A nanobody interface on a uracil-DNA glycosylase-like protein

A tyrosine projecting from a helix marked this site on the target, a uracil-DNA glycosylase-like domain-containing protein. Around it lay hydrophobic helical side chains, bordered by charged residues. The binder was a 123-residue nanobody. Nothing was measured in the lab: the structures and the effect of each mutation were all computed.

Target sequence: MQVFERFVFHNGNLYPGAIKPDSIDLKNKKMLLHERDGFNMNRIRKIAKLHPNSIWDPENADYGSLVDSVMLGFTHVTIDGWIELSKLKIAHALCKNAITKFSLNKSIESIIKRLELLKNEIQRPVLIIGFNPGDIQKFFDKIDLKLGKKYDWYIAPSVSNEKLSHNNINILGWCKSQQESLER

Starting nanobody: EVQLLESGGGEVQPGGSLRLSCAASGFTFSSAIMSWYRQAPGKQREWVSTIDDEGEIIYAESVKGRFTISRDNAKNTLYLQMSSLRAEDTAVYYCAKYEFEDDGGIQRLYVYWGQGTLVTVKP

The two are predicted to dock like this:
Amino acid sequence: MQVFERFVFHNGNLYPGAIKPDSIDLKNKKMLLHERDGFNMNRIRKIAKLHPNSIWDPENADYGSLVDSVMLGFTHVTIDGWIELSKLKIAHALCKNAITKFSLNKSIESIIKRLELLKNEIQRPVLIIGFNPGDIQKFFDKIDLKLGKKYDWYIAPSVSNEKLSHNNINILGWCKSQQESLER
Amino acid sequence: EVQLLESGGGEVQPGGSLRLSCAASGFTFSSAIMSWYRQAPGKQREWVSTIDDEGEIIYAESVKGRFTISRDNAKNTLYLQMSSLRAEDTAVYYCAKYEFEDDGGIQRLYVYWGQGTLVTVKP
């Protein structure tokens, strides 16, 4: 399990901390980057050149944003798990490292039903974004183990020091809360 | 050499219709995933619609129900039938051919662009 720094990309900088994308502090860091910059292609091209292997999460993680992000240089791009199935299928055909995203601001049961529908239709990586403290644990307590093993998981908790106790699921990455990134 | 040539653009009144064509050569058209994009003055190029090699079709929400993408593999031609046109549809429309390498470890996505055809919807 790898640990990822987590930032919002806004106005050409990374937050918290207003860190410039070319900062030495980011060198060789694994990162989850949330795009909140109005999808400015010139600025996205620049940050993709610096950090092409970061997980890139466009604000509107729709088909068009995924394709544009890959063309601009990112290799790992999120796609909203709730978009139309045909869009998901074509997106995954065009981006092998597409990461299907769910936020736990939707009901856990609805997300599990959606993941059951999507099994064998999407690539294995799924990003789960926590909304309330403890909802990551609740999600993995509720998901049936057979379904949970169909996917590989990136986990982005809502708060600092959130923990997960679970067996027999493949966790690719733990994305720090935004308060925790680059703590000294 | 991949070549894409758009045609069928022009001026039209609101609520009107146009049909765009894209003549394709230099590749196996029937195996390609093809798209239409557009770029309004002062804006970034945006995705409009995609049709894959099996005929699966998707649309941007802003055009769904008004635009129809299709392909004729015998003529190596991609089409966009536009109806119920609005002022915000004014743009240069581009034919796009996706090309990617998937060798199990490295993914690269390239897009070949046509030169574009201008659609103007009068105020």

Numbering runs sequentially along each chain, not by an antibody scheme. In the starting model, CDR2 lay against target Tyr63, Ser86, Lys87 and Ile90, while CDR3 covered Val67, Val70, Met71, Leu94 and Lys96. Each mutant was made from the current lead, the best design up to that point.

Ile58Leu changed a CDR2 residue that rested against target Tyr63, Ser86, Lys87 and Ile90. The mutation was predicted to make binding far weaker. No reliable binding mode emerged, suggesting that this spot needed isoleucine's shape as well as its hydrophobicity.

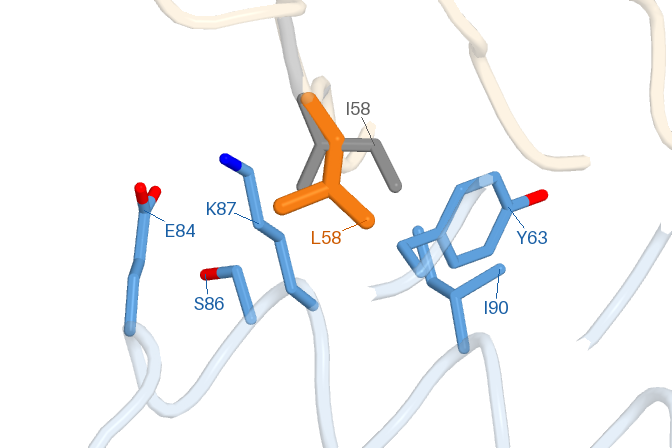
Ile58Leu overlaid on the earlier pose, with the old side chain gray, the new one orange, and target residues including Tyr63, Lys87 and Ile90 blue. Here and below, any dashes link polar atoms that lie close in one sampled model; the text goes by what most predictions agree on, which may be fewer bonds.

Tyr98Phe removed the hydroxyl from a CDR3 ring lying against target Val67 and Leu94. Compared with the current lead, predicted affinity hardly changed, and tyrosine stayed. Phenylalanine kept those contacts, and binder Ile33 also reached Leu94, so the hydroxyl seemed dispensable.

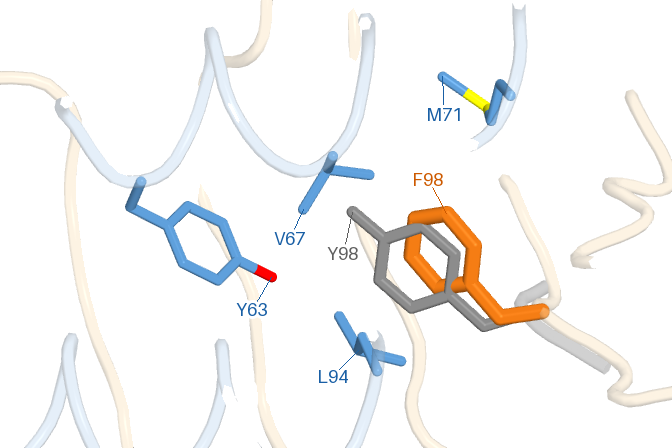
Tyr98Phe with target Tyr63, Val67, Met71 and Leu94.

Tyr98Ile replaced the same ring with a branched aliphatic side chain. This mutant lost heavily on computed affinity and could not be placed with confidence. Given that phenylalanine was tolerated, the position probably needed the reach and flat face of an aromatic ring.

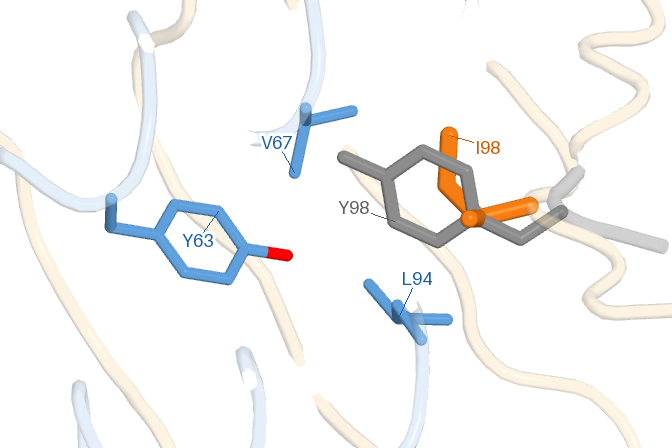
Tyr98Ile overlaid on the earlier pose, with target Tyr63, Val67 and Leu94.

Glu56Leu altered a CDR2 glutamate that hydrogen-bonded to target Ser86 and leaned on Ile90. In the model it increased binding, and the mutant became the current lead. Leucine gave up the hydrogen bond but nestled against target Ser86, Lys89 and Ile90, while binder Thr50 gained contact with Ile90. A nonpolar side chain likely suited this edge of the hydrophobic patch better than a carboxylate.

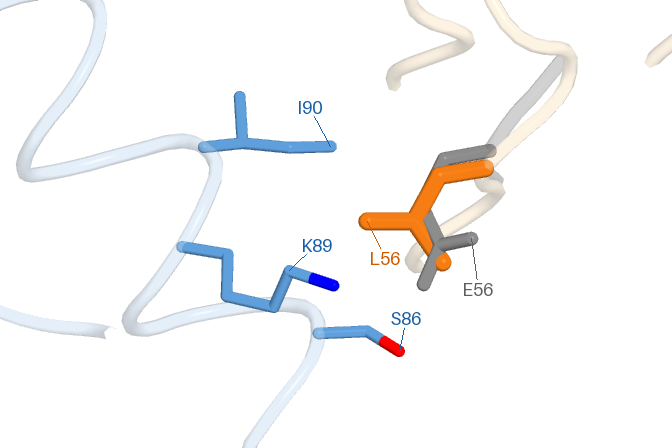
Glu56Leu with target Ser86, Lys89 and Ile90.

Gly105Asp added a side chain at a CDR3 position with no consistent target contact. The predicted effect was favorable, and the mutation was carried forward. Aspartate only grazed target Thr75, and binder Leu109 lost contact with target Leu94, so the contacts did not explain the gain.

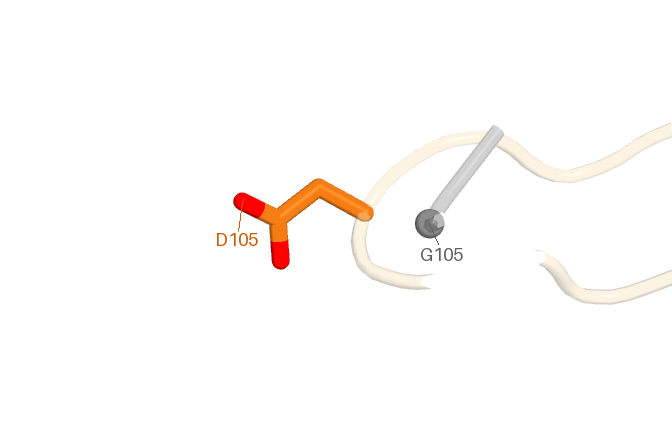
Gly105Asp, with no target residue near enough to draw.

Asp52Tyr enlarged a CDR2 residue that just brushed target Ile90. Binding was expected to be much weaker, and the model found no convincing complex. Crowding by the ring or loss of the carboxylate could have been responsible.

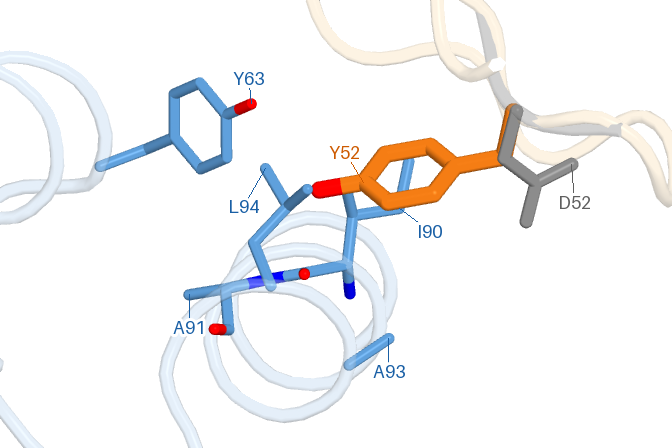
Asp52Tyr overlaid on the earlier pose, with target residues including Tyr63, Ile90 and Leu94.

Thr50Leu replaced the CDR2 threonine that hydrogen-bonded to target Tyr63 and touched Ile90. Relative to the current lead, the mutant showed a large loss of predicted affinity. Its placement was uncertain, plausibly because leucine removed the hydroxyl and added bulk in a confined space.

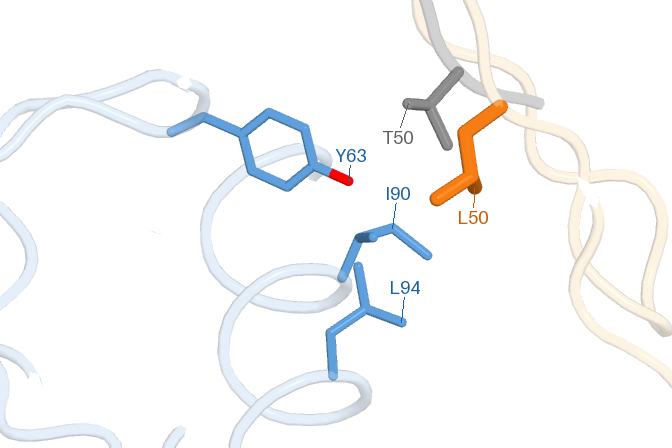
Thr50Leu with target Tyr63, Ile90 and Leu94.

Leu56Asp put an acid back where the binder's leucine met target Ser86, Lys89 and Ile90. It lost to the current lead on modelled affinity. Aspartate only skimmed Lys89 and Ile90, and binder Thr50 no longer pressed on Ile90, consistent with a short, charged group covering this surface poorly.

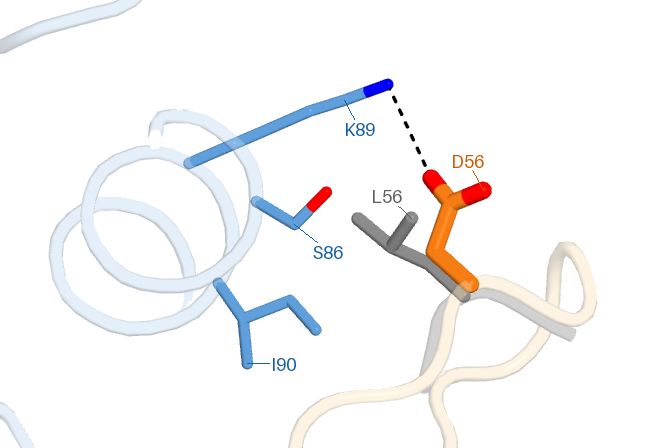
Leu56Asp with target Ser86, Lys89 and Ile90.

Asp52Asn turned the binder's carboxylate near target Ile90 into an amide of similar size. According to the model, binding fell sharply, with no dependable docking geometry. Since both asparagine and tyrosine did this, bulk alone was an unlikely cause. Aspartate may have supported the loop's conformation, though its light target contact offered no explanation.

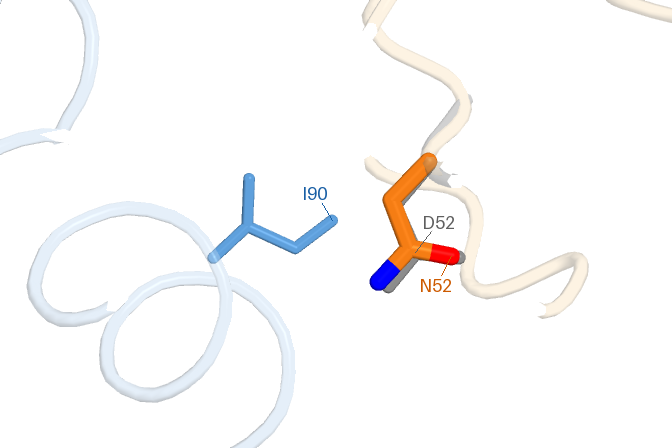
Asp52Asn overlaid on the earlier pose, with target Ile90.

Leu56Thr set a smaller, uncharged residue where leucine contacted target Ser86, Lys89 and Ile90. The computed effect was about neutral, and leucine was retained. Threonine still covered Ser86 and Ile90, and binder Gln107 picked up contact with target Lys96. Packing there without a negative charge apparently mattered more than reaching Lys89.

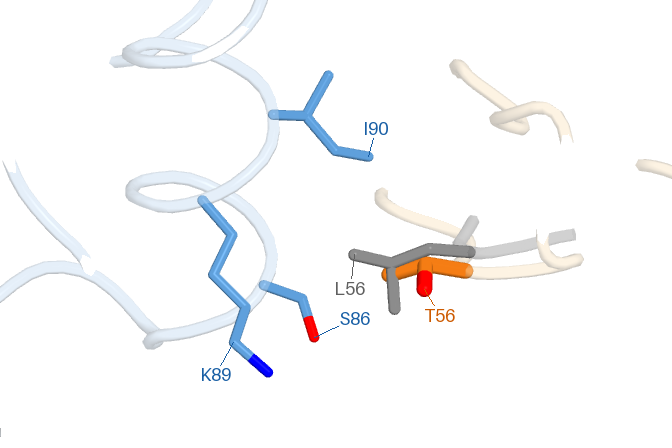
Leu56Thr with target Ser86, Lys89 and Ile90.

Phe100Lys changed a CDR3 ring that had started on target Leu94 but lay against Lys96 in the current lead. The mutation was predicted to tighten binding and was kept. The new lysine ran along target Leu94 and hydrogen-bonded to the backbone of Ala93. Binder Gly104 gained a backbone hydrogen bond to target Lys96, and binder Gln107 packed against that residue. Lysine probably suited the helix end because it combined a nonpolar stem with an amine able to reach a backbone carbonyl.

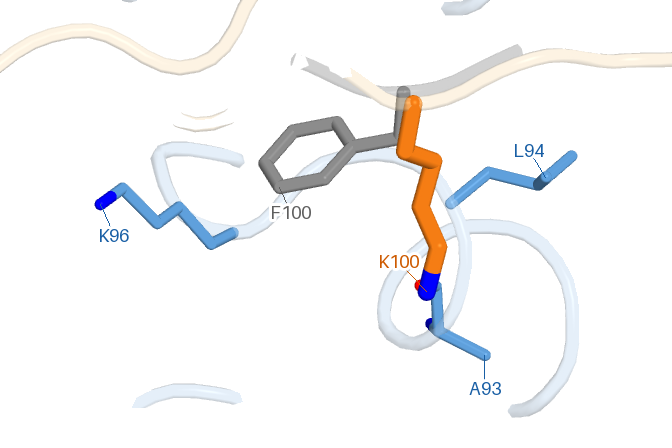
Phe100Lys with target Ala93, Leu94 and Lys96.

Ile57Thr altered a CDR2 residue in glancing contact with target Ser86. It roughly tied with the current lead on predicted affinity and was not adopted. Threonine merely brushed target Glu84 and Ser86, so this side chain seemed peripheral.

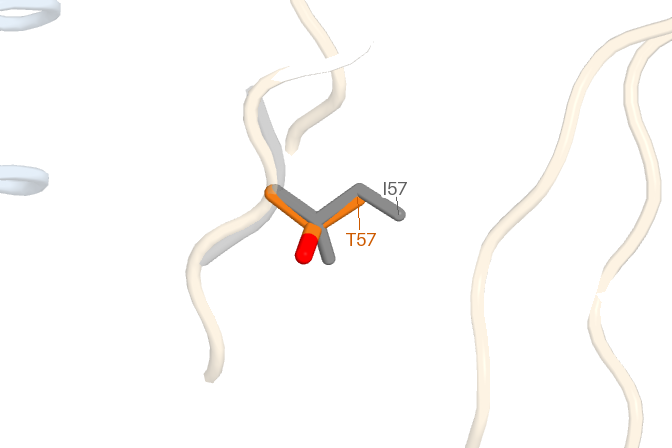
Ile57Thr, with no target residue near enough to draw.

Leu109Tyr introduced a ring where a CDR3 leucine sat on target Met71. Modelled binding decreased greatly, and the complex could no longer be predicted with confidence. Tyrosine may have been too large or too polar for this hydrophobic surface.

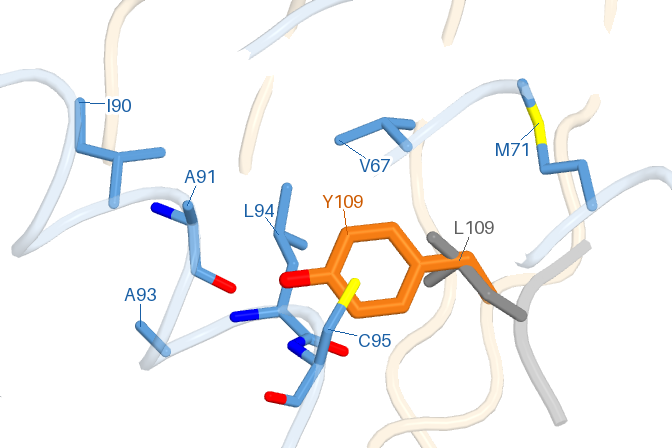
Leu109Tyr overlaid on the earlier pose, with target residues including Val67, Met71 and Leu94.

Ser35Asn lengthened a CDR1 residue that lightly touched target Tyr63. The predicted effect was strongly unfavorable. Asparagine made no lasting target contact, binder Ile33 came off target Leu94, and binder Gln44 lost its packing on target Met41 and its hydrogen bond to that backbone. Such scattered losses suggested that the larger residue shifted how the nanobody sat.

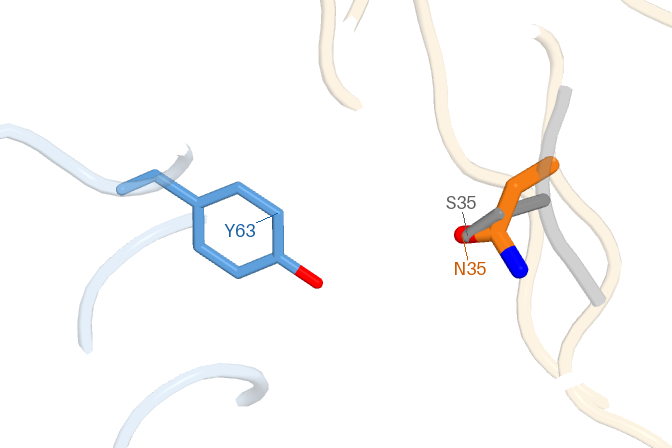
Ser35Asn with target Tyr63.

Asp102Asn neutralized a CDR3 aspartate that formed a salt bridge with target Lys96. Binding was expected to be about the same, and aspartate stayed. Asparagine scarcely reached Lys96, and binder Gln107 lost its hydrogen bond to the backbone of target Leu94. The salt bridge seemed to add little, as is common for solvent-exposed ion pairs.

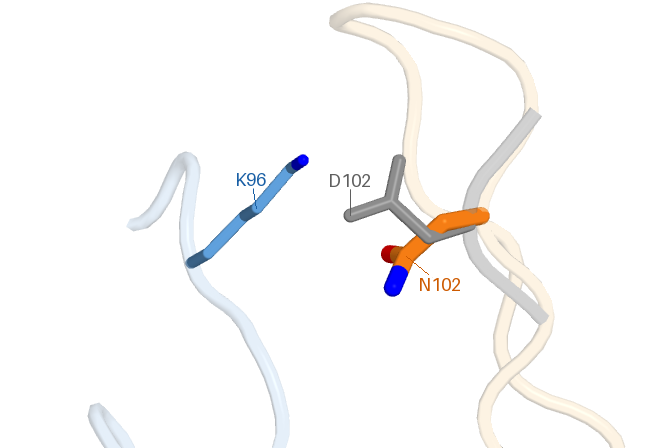
Asp102Asn with target Lys96.

Thr50Met offered a long, flexible side chain in place of the threonine bonded to target Tyr63 and touching Ile90. Against the current lead, computed affinity dropped steeply, and no trustworthy arrangement was found. Together with the leucine result, this pointed to a need for small size, a hydroxyl, or both.

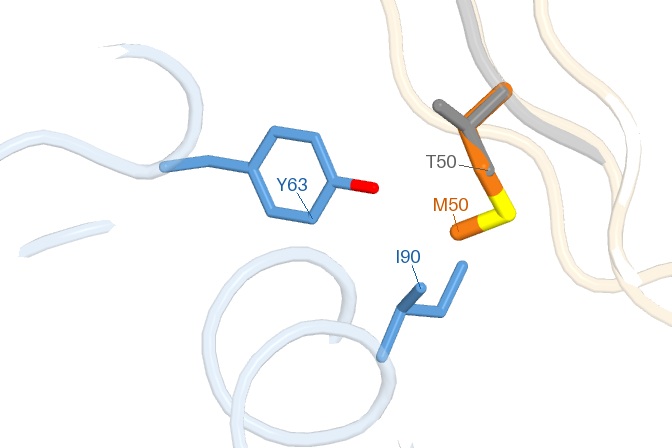
Thr50Met overlaid on the earlier pose, with target Tyr63 and Ile90.

Gln107Ile replaced a CDR3 glutamine that hydrogen-bonded to the backbone of target Leu94 and Lys96 and lay against Cys95 and Lys96. The mutant lost on predicted affinity. Isoleucine kept only the packing on Lys96, and that lysine's salt bridge with binder Asp102 and hydrogen bond with binder Gly104 also disappeared. The amide probably helped hold this stretch of CDR3 against the target.

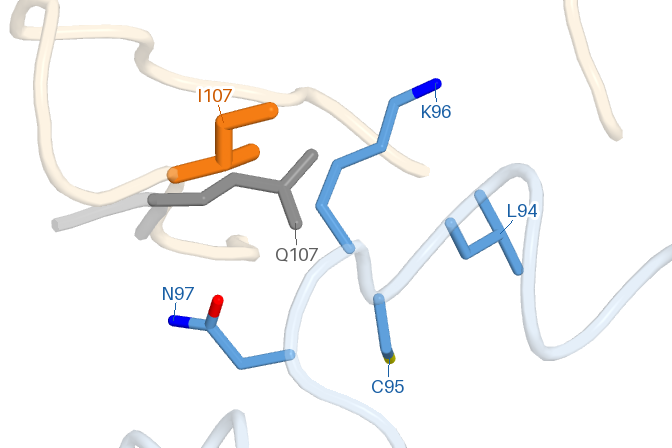
Gln107Ile with target Leu94, Cys95, Lys96 and Asn97.

The best design overall carried Glu56Leu, Gly105Asp and Phe100Lys, and was predicted to bind far better than the starting nanobody.

Final nanobody: EVQLLESGGGEVQPGGSLRLSCAASGFTFSSAIMSWYRQAPGKQREWVSTIDDEGLIIYAESVKGRFTISRDNAKNTLYLQMSSLRAEDTAVYYCAKYEKEDDGDIQRLYVYWGQGTLVTVKP

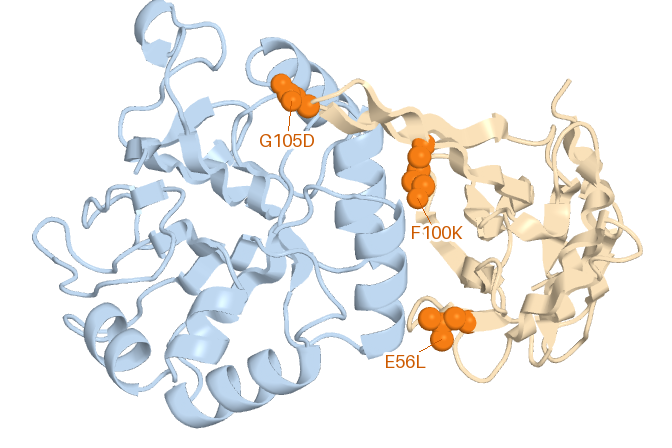
The whole final complex, with the target pale blue, the binder pale orange and the side chains that differ from the start as orange spheres.

The predictions favored a binder that closely fitted the hydrophobic surface formed by target Tyr63, Val67, Met71, Ile90 and Leu94. On the nanobody, that meant isoleucine at 58, an aromatic ring at 98, leucine at 109, and the small polar residues Ser35, Thr50 and Asp52. Bulkier replacements at 35, 50, 52 and 109 were changes to avoid, as were the seemingly mild Ile58Leu and Asp52Asn. The framework also made contacts, with binder Gln44 on target Met41, Trp47 on Tyr63, Glu61 paired with Lys87 and Lys64 with Glu84, but these were not tested by mutation.

At the rim, the predictions preferred an uncharged leucine or threonine to an acid at binder position 56. Along target Ala93 to Lys96, they favored side chains that could hydrogen-bond to the backbone, namely binder Lys100 and Gln107, over hydrophobic alternatives. Aspartate was preferred to glycine at 105 for reasons that remained unclear, while positions 57 and 102 tolerated the substitutions tried.